# Designing a minibinder against a DUF6879 domain-containing protein

The target is a DUF6879 domain-containing protein from Kitasatospora.

Target sequence: MPLRAPDFATLLRGARRTAAHLELRDSYNYTCDAPTVPLIRETVDRGVVLRRARIVAEPLADAMLSAYCAAGESVRWLPRSQASGIALPGKDFWLIDNRLVLFHWYTDNGAWAGHHFTGDPGAVKLCSAAFEAVWTRSLPHRSLLARPS

Starting binder sequence: GKPKNQYKKGEPIYANIGLKKDKSKAVIAPFELEDGKLKLTISPQEGSEEIDLSEEDEKELAEYYNRLVNEDLTRDEEDEILDKMDEIVQRILA

The structures, contacts and binding outcomes described here are all computed predictions, not laboratory measurements.

## The first strand and the loop before it

What happens when the binder's first strand gains a greasy side chain at Gly18, and Pro44 on its third strand becomes acidic, as G18I/P44E?

This candidate comes out far ahead of the starting design in the prediction, and it becomes the baseline. Gly18 has no steady contact with the target, whereas Ile18 packs on target Leu100 and Gly119. Glu44 only grazes target Phe117. Elsewhere, binder Gln6 gains a hydrogen bond to target Arg46, and Arg75 gains one to that residue's backbone. Lys23 now packs on target Pro121, while Asp86 loses its salt bridge with target Arg16. The added nonpolar contact at position 18 probably helps, but the two replacements are not tested apart.

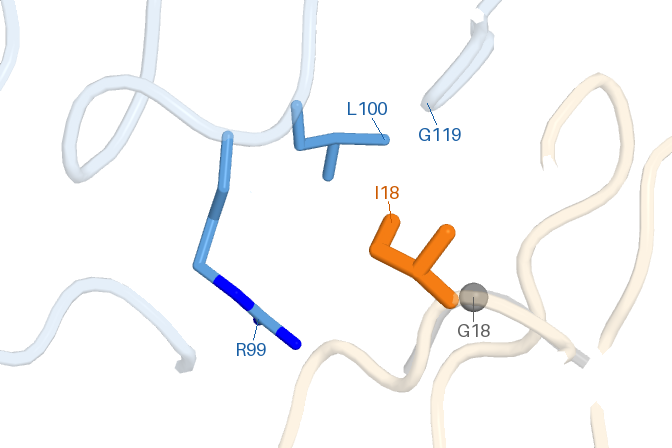
Close-up of G18I, with the old side chain in gray, the new one in orange and target residues Arg99, Leu100 and Gly119 in blue. Only one of the repeated predictions is pictured each time, with dashes for its possible hydrogen bonds; the text counts only contacts that most of the models share.

Can the same strand carry a long, positive side chain at Asn16, with an acid at Gln6 in the loop before it, as Q6D/N16R?

Predicted binding is reduced by a wide margin, so the baseline stays. In the baseline, the side chain of Asn16 hydrogen-bonds to the backbone of target Leu11 and packs on Gly14 and Leu100, while its own backbone bonds to Arg99. Gln6 hydrogen-bonds to target Arg46. The candidate has no reliable predicted placement, so its new contacts cannot be read. One likely problem is that Arg16 brings positive charge to a surface already rich in arginine. Asp6 might have been expected to suit Arg46, and its own effect remains unknown.

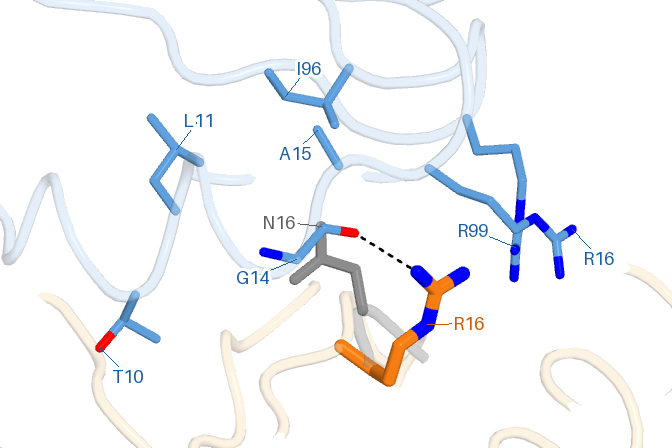
Close-up of N16R, with target residues Thr10, Leu11, Gly14, Ala15, Arg16, Ile96 and Arg99.

## The second strand and the second helix

Does it matter if Ala26, on the binder's second strand, becomes proline while Asp86, on its second helix, becomes tyrosine, as A26P/D86Y?

Predicted binding is essentially unchanged, and the pair is not carried forward. Ala26 packs on target Phe117; Pro26 does too, and reaches Leu100 and Thr118 as well. Against that, Asp86 gives up a salt bridge with target Arg99, and Tyr86 merely brushes Arg16. Asn16 also loses its backbone bond to Arg99, and Ile18 its packing on Gly119. The extra nonpolar contact at position 26 may offset these losses.

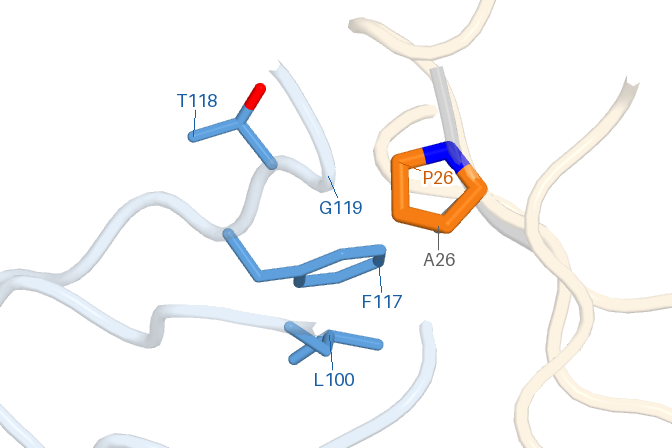
Close-up of A26P, with target residues Leu100, Phe117, Thr118 and Gly119.

How does the interface respond to bulk at both of these elements, with A26R on the second strand and L82W on the second helix?

The A26R/L82W candidate is expected to be a much weaker binder than the baseline. The whole binder settles in a different place on the target. Arg26 no longer packs on Phe117 and just skims target Met1. Trp82 leaves Arg16, where Leu82 packs, and lies against target Leu3, Arg4 and Ala5. Swapping a small nonpolar residue for a large charged one beside Phe117 is a plausible cause, though the tryptophan could equally be responsible.

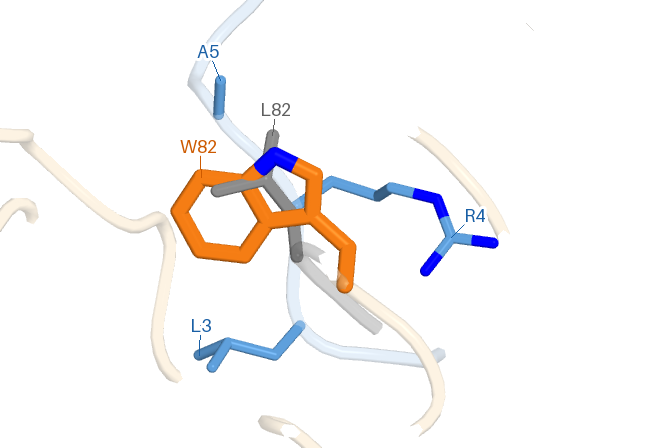
Close-up of L82W, with the old binder laid onto the new pose and target residues Leu3, Arg4 and Ala5.

## The loops at the edge

What if two lysines in binder loops are replaced by an aromatic and a rigid residue, as K4Y/K23P?

This candidate comes out ahead in the prediction, by a plain margin, and becomes the new baseline. The contacts themselves change little. Lys4 lightly touches target Asp45, and Tyr4 lightly touches Arg46 and Gly47. Pro23 keeps the backbone hydrogen bonds with target Gly119 and Asp120 but loses the packing of Lys23 on Pro121. Nothing in this list clearly accounts for the gain. Removing two positive charges from a binder that faces many arginines is one explanation that fits, and the credit belongs to the pair.

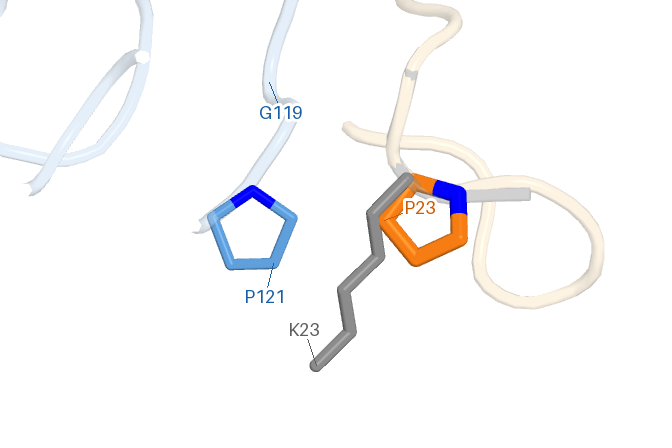
Close-up of K23P, with target residues Gly119 and Pro121.

Could Ile18 be made polar, with the loop acid Glu46 shortened, as I18Q/E46D?

Predicted binding is reduced sharply, and the baseline is kept. Ile18 packs on target Arg99 and Gly119. Gln18 still packs on Gly119 and adds a hydrogen bond to its backbone, but the contact with Arg99 is gone. Pro23 also loses its backbone bond with Gly119. The change from Glu46 to Asp46 only moves a faint touch from target Arg4 to Leu3. The result suggests that a new hydrogen bond does not make up for a lost nonpolar side chain at position 18, although E46D is not excluded as a contributor.

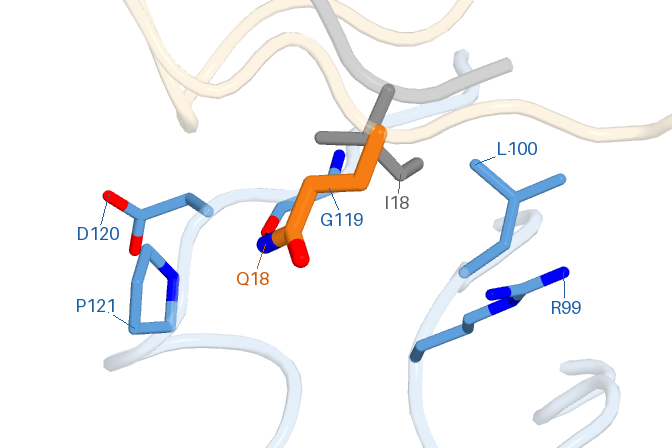
Close-up of I18Q, with target residues Arg99, Leu100, Gly119, Asp120 and Pro121.

## Back to the first strand

How much rests on the side chain of Asn16, if it is cut back to alanine and Glu46 loses its charge, as N16A/E46Q?

The candidate falls far behind the baseline in the prediction. Asn16 bonds to the backbone of target Leu11 and packs on Leu11, Gly14 and Leu100; Ala16 makes only slight contact with Arg16 and Arg99. Glu46 barely meets target Arg4, and Gln46 meets nothing steadily. Asp86 gains salt bridges with Arg16 and Arg99, yet Gln45 loses its contacts with Phe117, and Asp79 its salt bridge with Arg16. Alanine is too small and nonpolar to replace what asparagine does, which probably explains much of the drop.

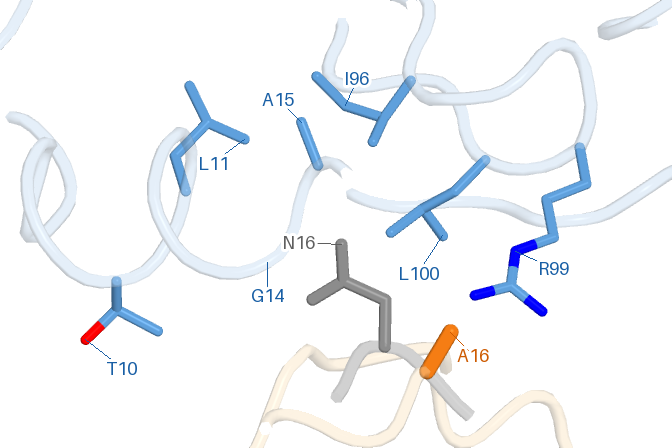
Close-up of N16A, with target residues Thr10, Leu11, Gly14, Ala15, Ile96, Arg99 and Leu100.

Can a small polar residue stand in for Tyr14, while Asp79 on the second helix grows by one carbon, as Y14N/D79E?

It is expected to be a far weaker binder, so neither replacement is kept. Asn14 still packs on target Thr10 and Arg13, as Tyr14 does, and even adds a hydrogen bond to the backbone of Thr10. Glu79 holds its salt bridge with Arg17 but drops the one with Arg16. Gln45 also loses its hold on Phe117. Losing the large aromatic ring of Tyr14 may cost more than the new bond returns, but the altered charge pairing at position 79 is a rival explanation.

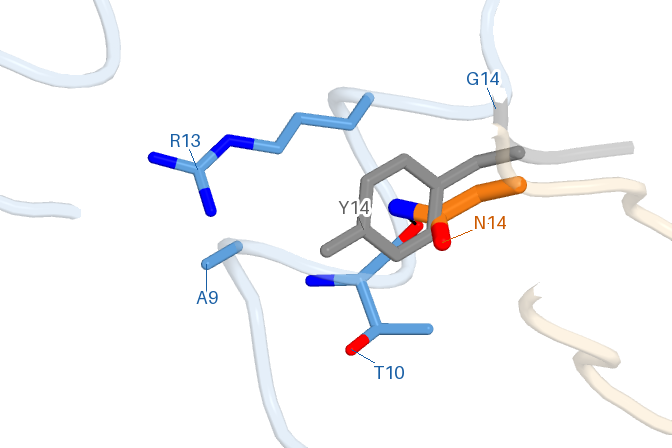
Close-up of Y14N, with target residues Ala9, Thr10, Arg13 and Gly14.

## Small and large side chains near Phe117 and Leu100

Would more greasy surface help, with Tyr4 turned into isoleucine and Ala26 into leucine, as Y4I/A26L?

Predicted binding is reduced, plainly though not drastically. Ile4 loses the light touch of Tyr4 on target Arg46 and Gly47. Leu26, despite its size, has no steady contact with the target, whereas Ala26 packs on Phe117. Nearby, Ser24 loses its backbone bond to target Thr118, and Ile28 its packing on Phe117. Leucine may simply be too large for this spot, though Y4I could share the blame.

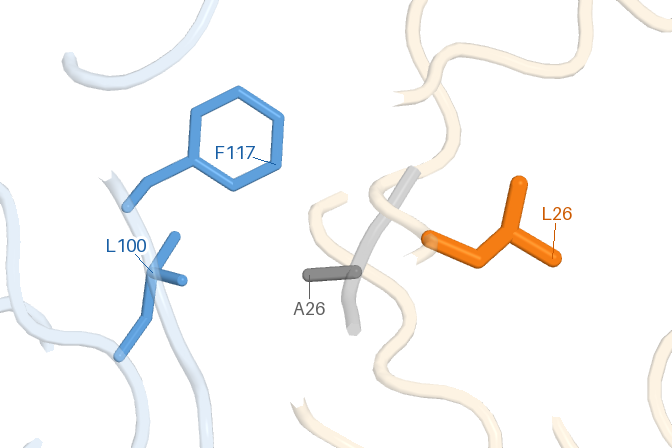
Close-up of A26L, with target residues Leu100 and Phe117.

What if the polar and nonpolar roles on the first strand are nearly exchanged, as N16M/I18H?

This candidate trails the baseline by a wide margin in the prediction, and the binder shifts on the target. Met16 packs on target Arg16, Asp97 and Leu100 but forms none of the hydrogen bonds of Asn16. His18 barely reaches Gly119 and no longer packs on Arg99. Gln45 loses Phe117 as well, while Glu11 gains packing on Arg46. The likeliest reading is that methionine cannot supply the polar contact lost at position 16, with the loss of Ile18 possibly adding to the damage.

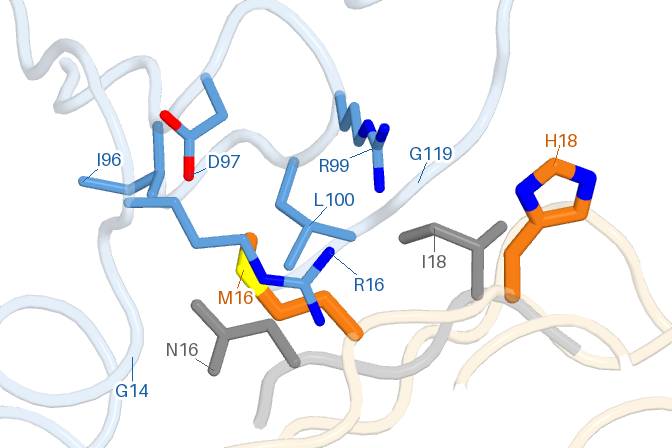
Close-up of N16M and I18H, with target residues Gly14, Arg16, Ile96, Asp97, Arg99, Leu100 and Gly119.

## The second helix and the arginines it faces

Since Arg75 sits near target Arg17, does reversing its charge help, when Gln6 also becomes leucine, as Q6L/R75E?

No: predicted binding is much reduced. Arg75 packs on Arg17, and its side chain bonds to the backbone of target Arg46 and Gly47. Glu75 still packs on Arg17 and gains a backbone bond to it, but the links to Arg46 and Gly47 disappear. Leu6 keeps the packing of Gln6 on Arg46 without its hydrogen bond. Both replacements therefore remove polar contacts, a probable reason for the decline, and a more favorable charge near Arg17 does not rescue the pair.

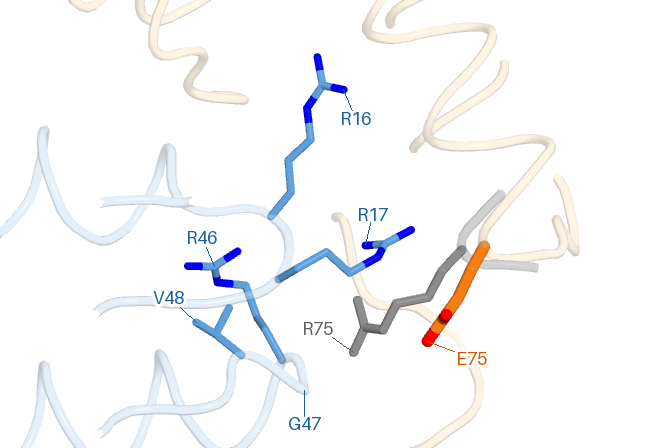
Close-up of R75E, with target residues Arg16, Arg17, Arg46, Gly47 and Val48.

Does Leu82 need to be nonpolar, and can Tyr7 in the first loop become basic, as Y7R/L82Q?

The candidate is expected to bind far more weakly, and the baseline stands. Tyr7 has no steady contact with the target, but Arg7 brings its positive charge close to that of target Arg46. Gln82 still packs on Arg16, just as Leu82 does. The binder shifts, and Asn16 loses its bond to the backbone of Leu11. Repulsion between Arg7 and Arg46 is a reasonable suspect, while the contacts at position 82 reveal little.

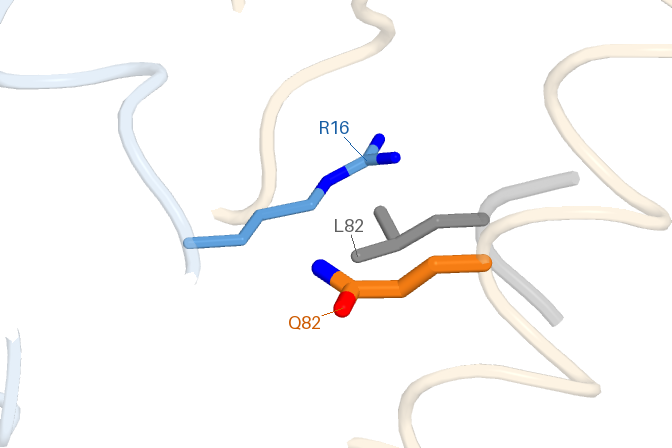
Close-up of L82Q, with target residue Arg16.

How sensitive is the interface to a subtle change of shape at Ile28, combined with the loss of the long side chain at Arg75, as I28L/R75A?

Predicted binding drops steeply. Ile28 packs on target Thr10, Leu11 and Phe117, and Arg75 makes the contacts with Arg17, Arg46 and Gly47 described above. The model does not settle on a dependable placement for this candidate, so the fate of those contacts is unknown. Alanine is too short and nonpolar to replace arginine's hydrogen bonds, which may be the larger loss, but the leucine is not cleared.

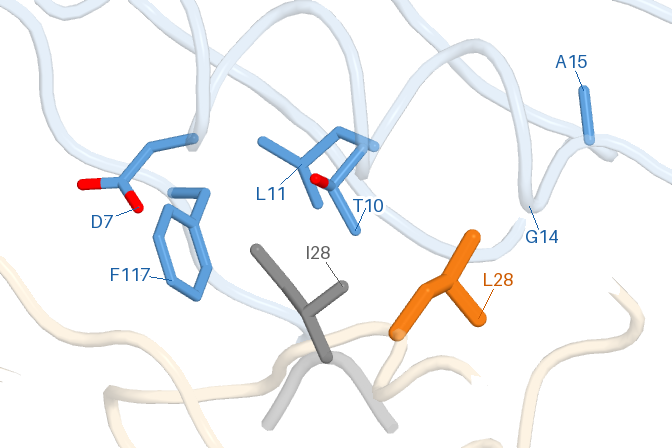
Close-up of I28L, with the variant laid onto the earlier design's pose and target residues Asp7, Thr10, Leu11, Gly14, Ala15 and Phe117.

Can aromatic side chains take over at both Asn16 and Arg75, as N16H/R75W?

This one, too, lands far behind the baseline in the prediction. His16 looks capable on paper: it bonds to the backbone of Thr10 and Leu11, keeps the backbone bond to Arg99, and packs on Leu11, Gly14, Ile96 and Leu100. Trp75 packs on Arg16 and Arg17 but loses the bonds to Arg46 and Gly47. Gln45 again loses Phe117. The missing polar contacts of Arg75 offer one explanation, since those of position 16 largely survive.

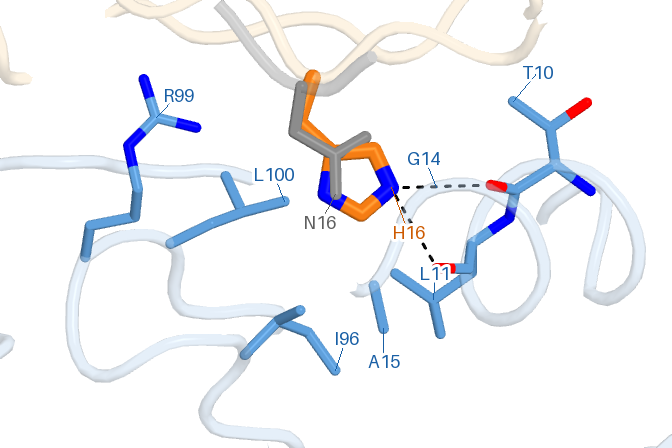
Close-up of N16H, with target residues Thr10, Leu11, Gly14, Ala15, Ile96, Arg99 and Leu100.

## The loops beside His115 to Thr118

What do extra negative charges do in the loops at Ser24 and Gln45, as S24D/Q45E?

Predicted binding is reduced by a clear but moderate amount, and the baseline is unchanged. Ser24 bonds to target Thr118 through its backbone; Asp24 also bonds to Thr118. Gln45 hydrogen-bonds to the backbone of His115 and Phe117 and packs on Phe117, whereas Glu45 only brushes His115, His116 and Phe117. Ile28 loses its packing on Phe117 too. The charged side chain seems a poorer partner than the neutral amide here, though S24D may contribute.

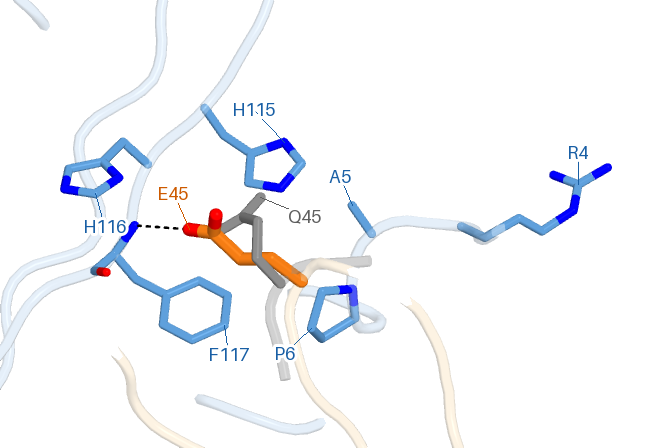
Close-up of Q45E, with target residues Arg4, Ala5, Pro6, His115, His116 and Phe117.

## The best design and what this target wants

The best design is the starting binder with K4Y/G18I/K23P/P44E, predicted to bind far better than the start.

Final binder sequence: GKPYNQYKKGEPIYANIILKKDPSKAVIAPFELEDGKLKLTISEQEGSEEIDLSEEDEKELAEYYNRLVNEDLTRDEEDEILDKMDEIVQRILA

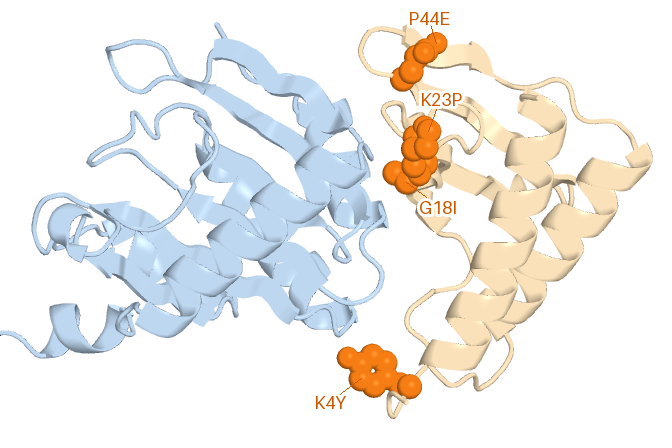
The whole final complex, with the target in pale blue, the binder in pale orange and the side chains that differ from the start as orange spheres.

The predictions favor a first strand that alternates its chemistry. Position 14 holds an aromatic tyrosine against Thr10 and Arg13. Position 16 favors asparagine: arginine, alanine, methionine and histidine all fall behind, each alongside another replacement. Position 18 favors isoleucine over the glycine, glutamine and histidine tried there.

On the second strand, position 26 favors a compact nonpolar residue beside Phe117. Alanine and proline look equivalent, while leucine and arginine sit in weaker candidates. Ile28 spans Thr10, Leu11 and Phe117 and is best left alone.

On the second helix, acids at 76, 79 and 83 pair with target Arg16 and Arg17. Arg75 is the exception worth keeping, because it reaches the backbone of Arg46 and Gly47; glutamate, alanine and tryptophan all appear in much weaker candidates. Leu82 is also the safer choice. In the loops, neutral Gln6 and Gln45 supply hydrogen bonds.

What to avoid is new positive charge facing the arginines, polar residues at position 18, and bulk at position 26. Most of these lessons come from paired replacements, so each is a preference to test singly rather than a settled rule.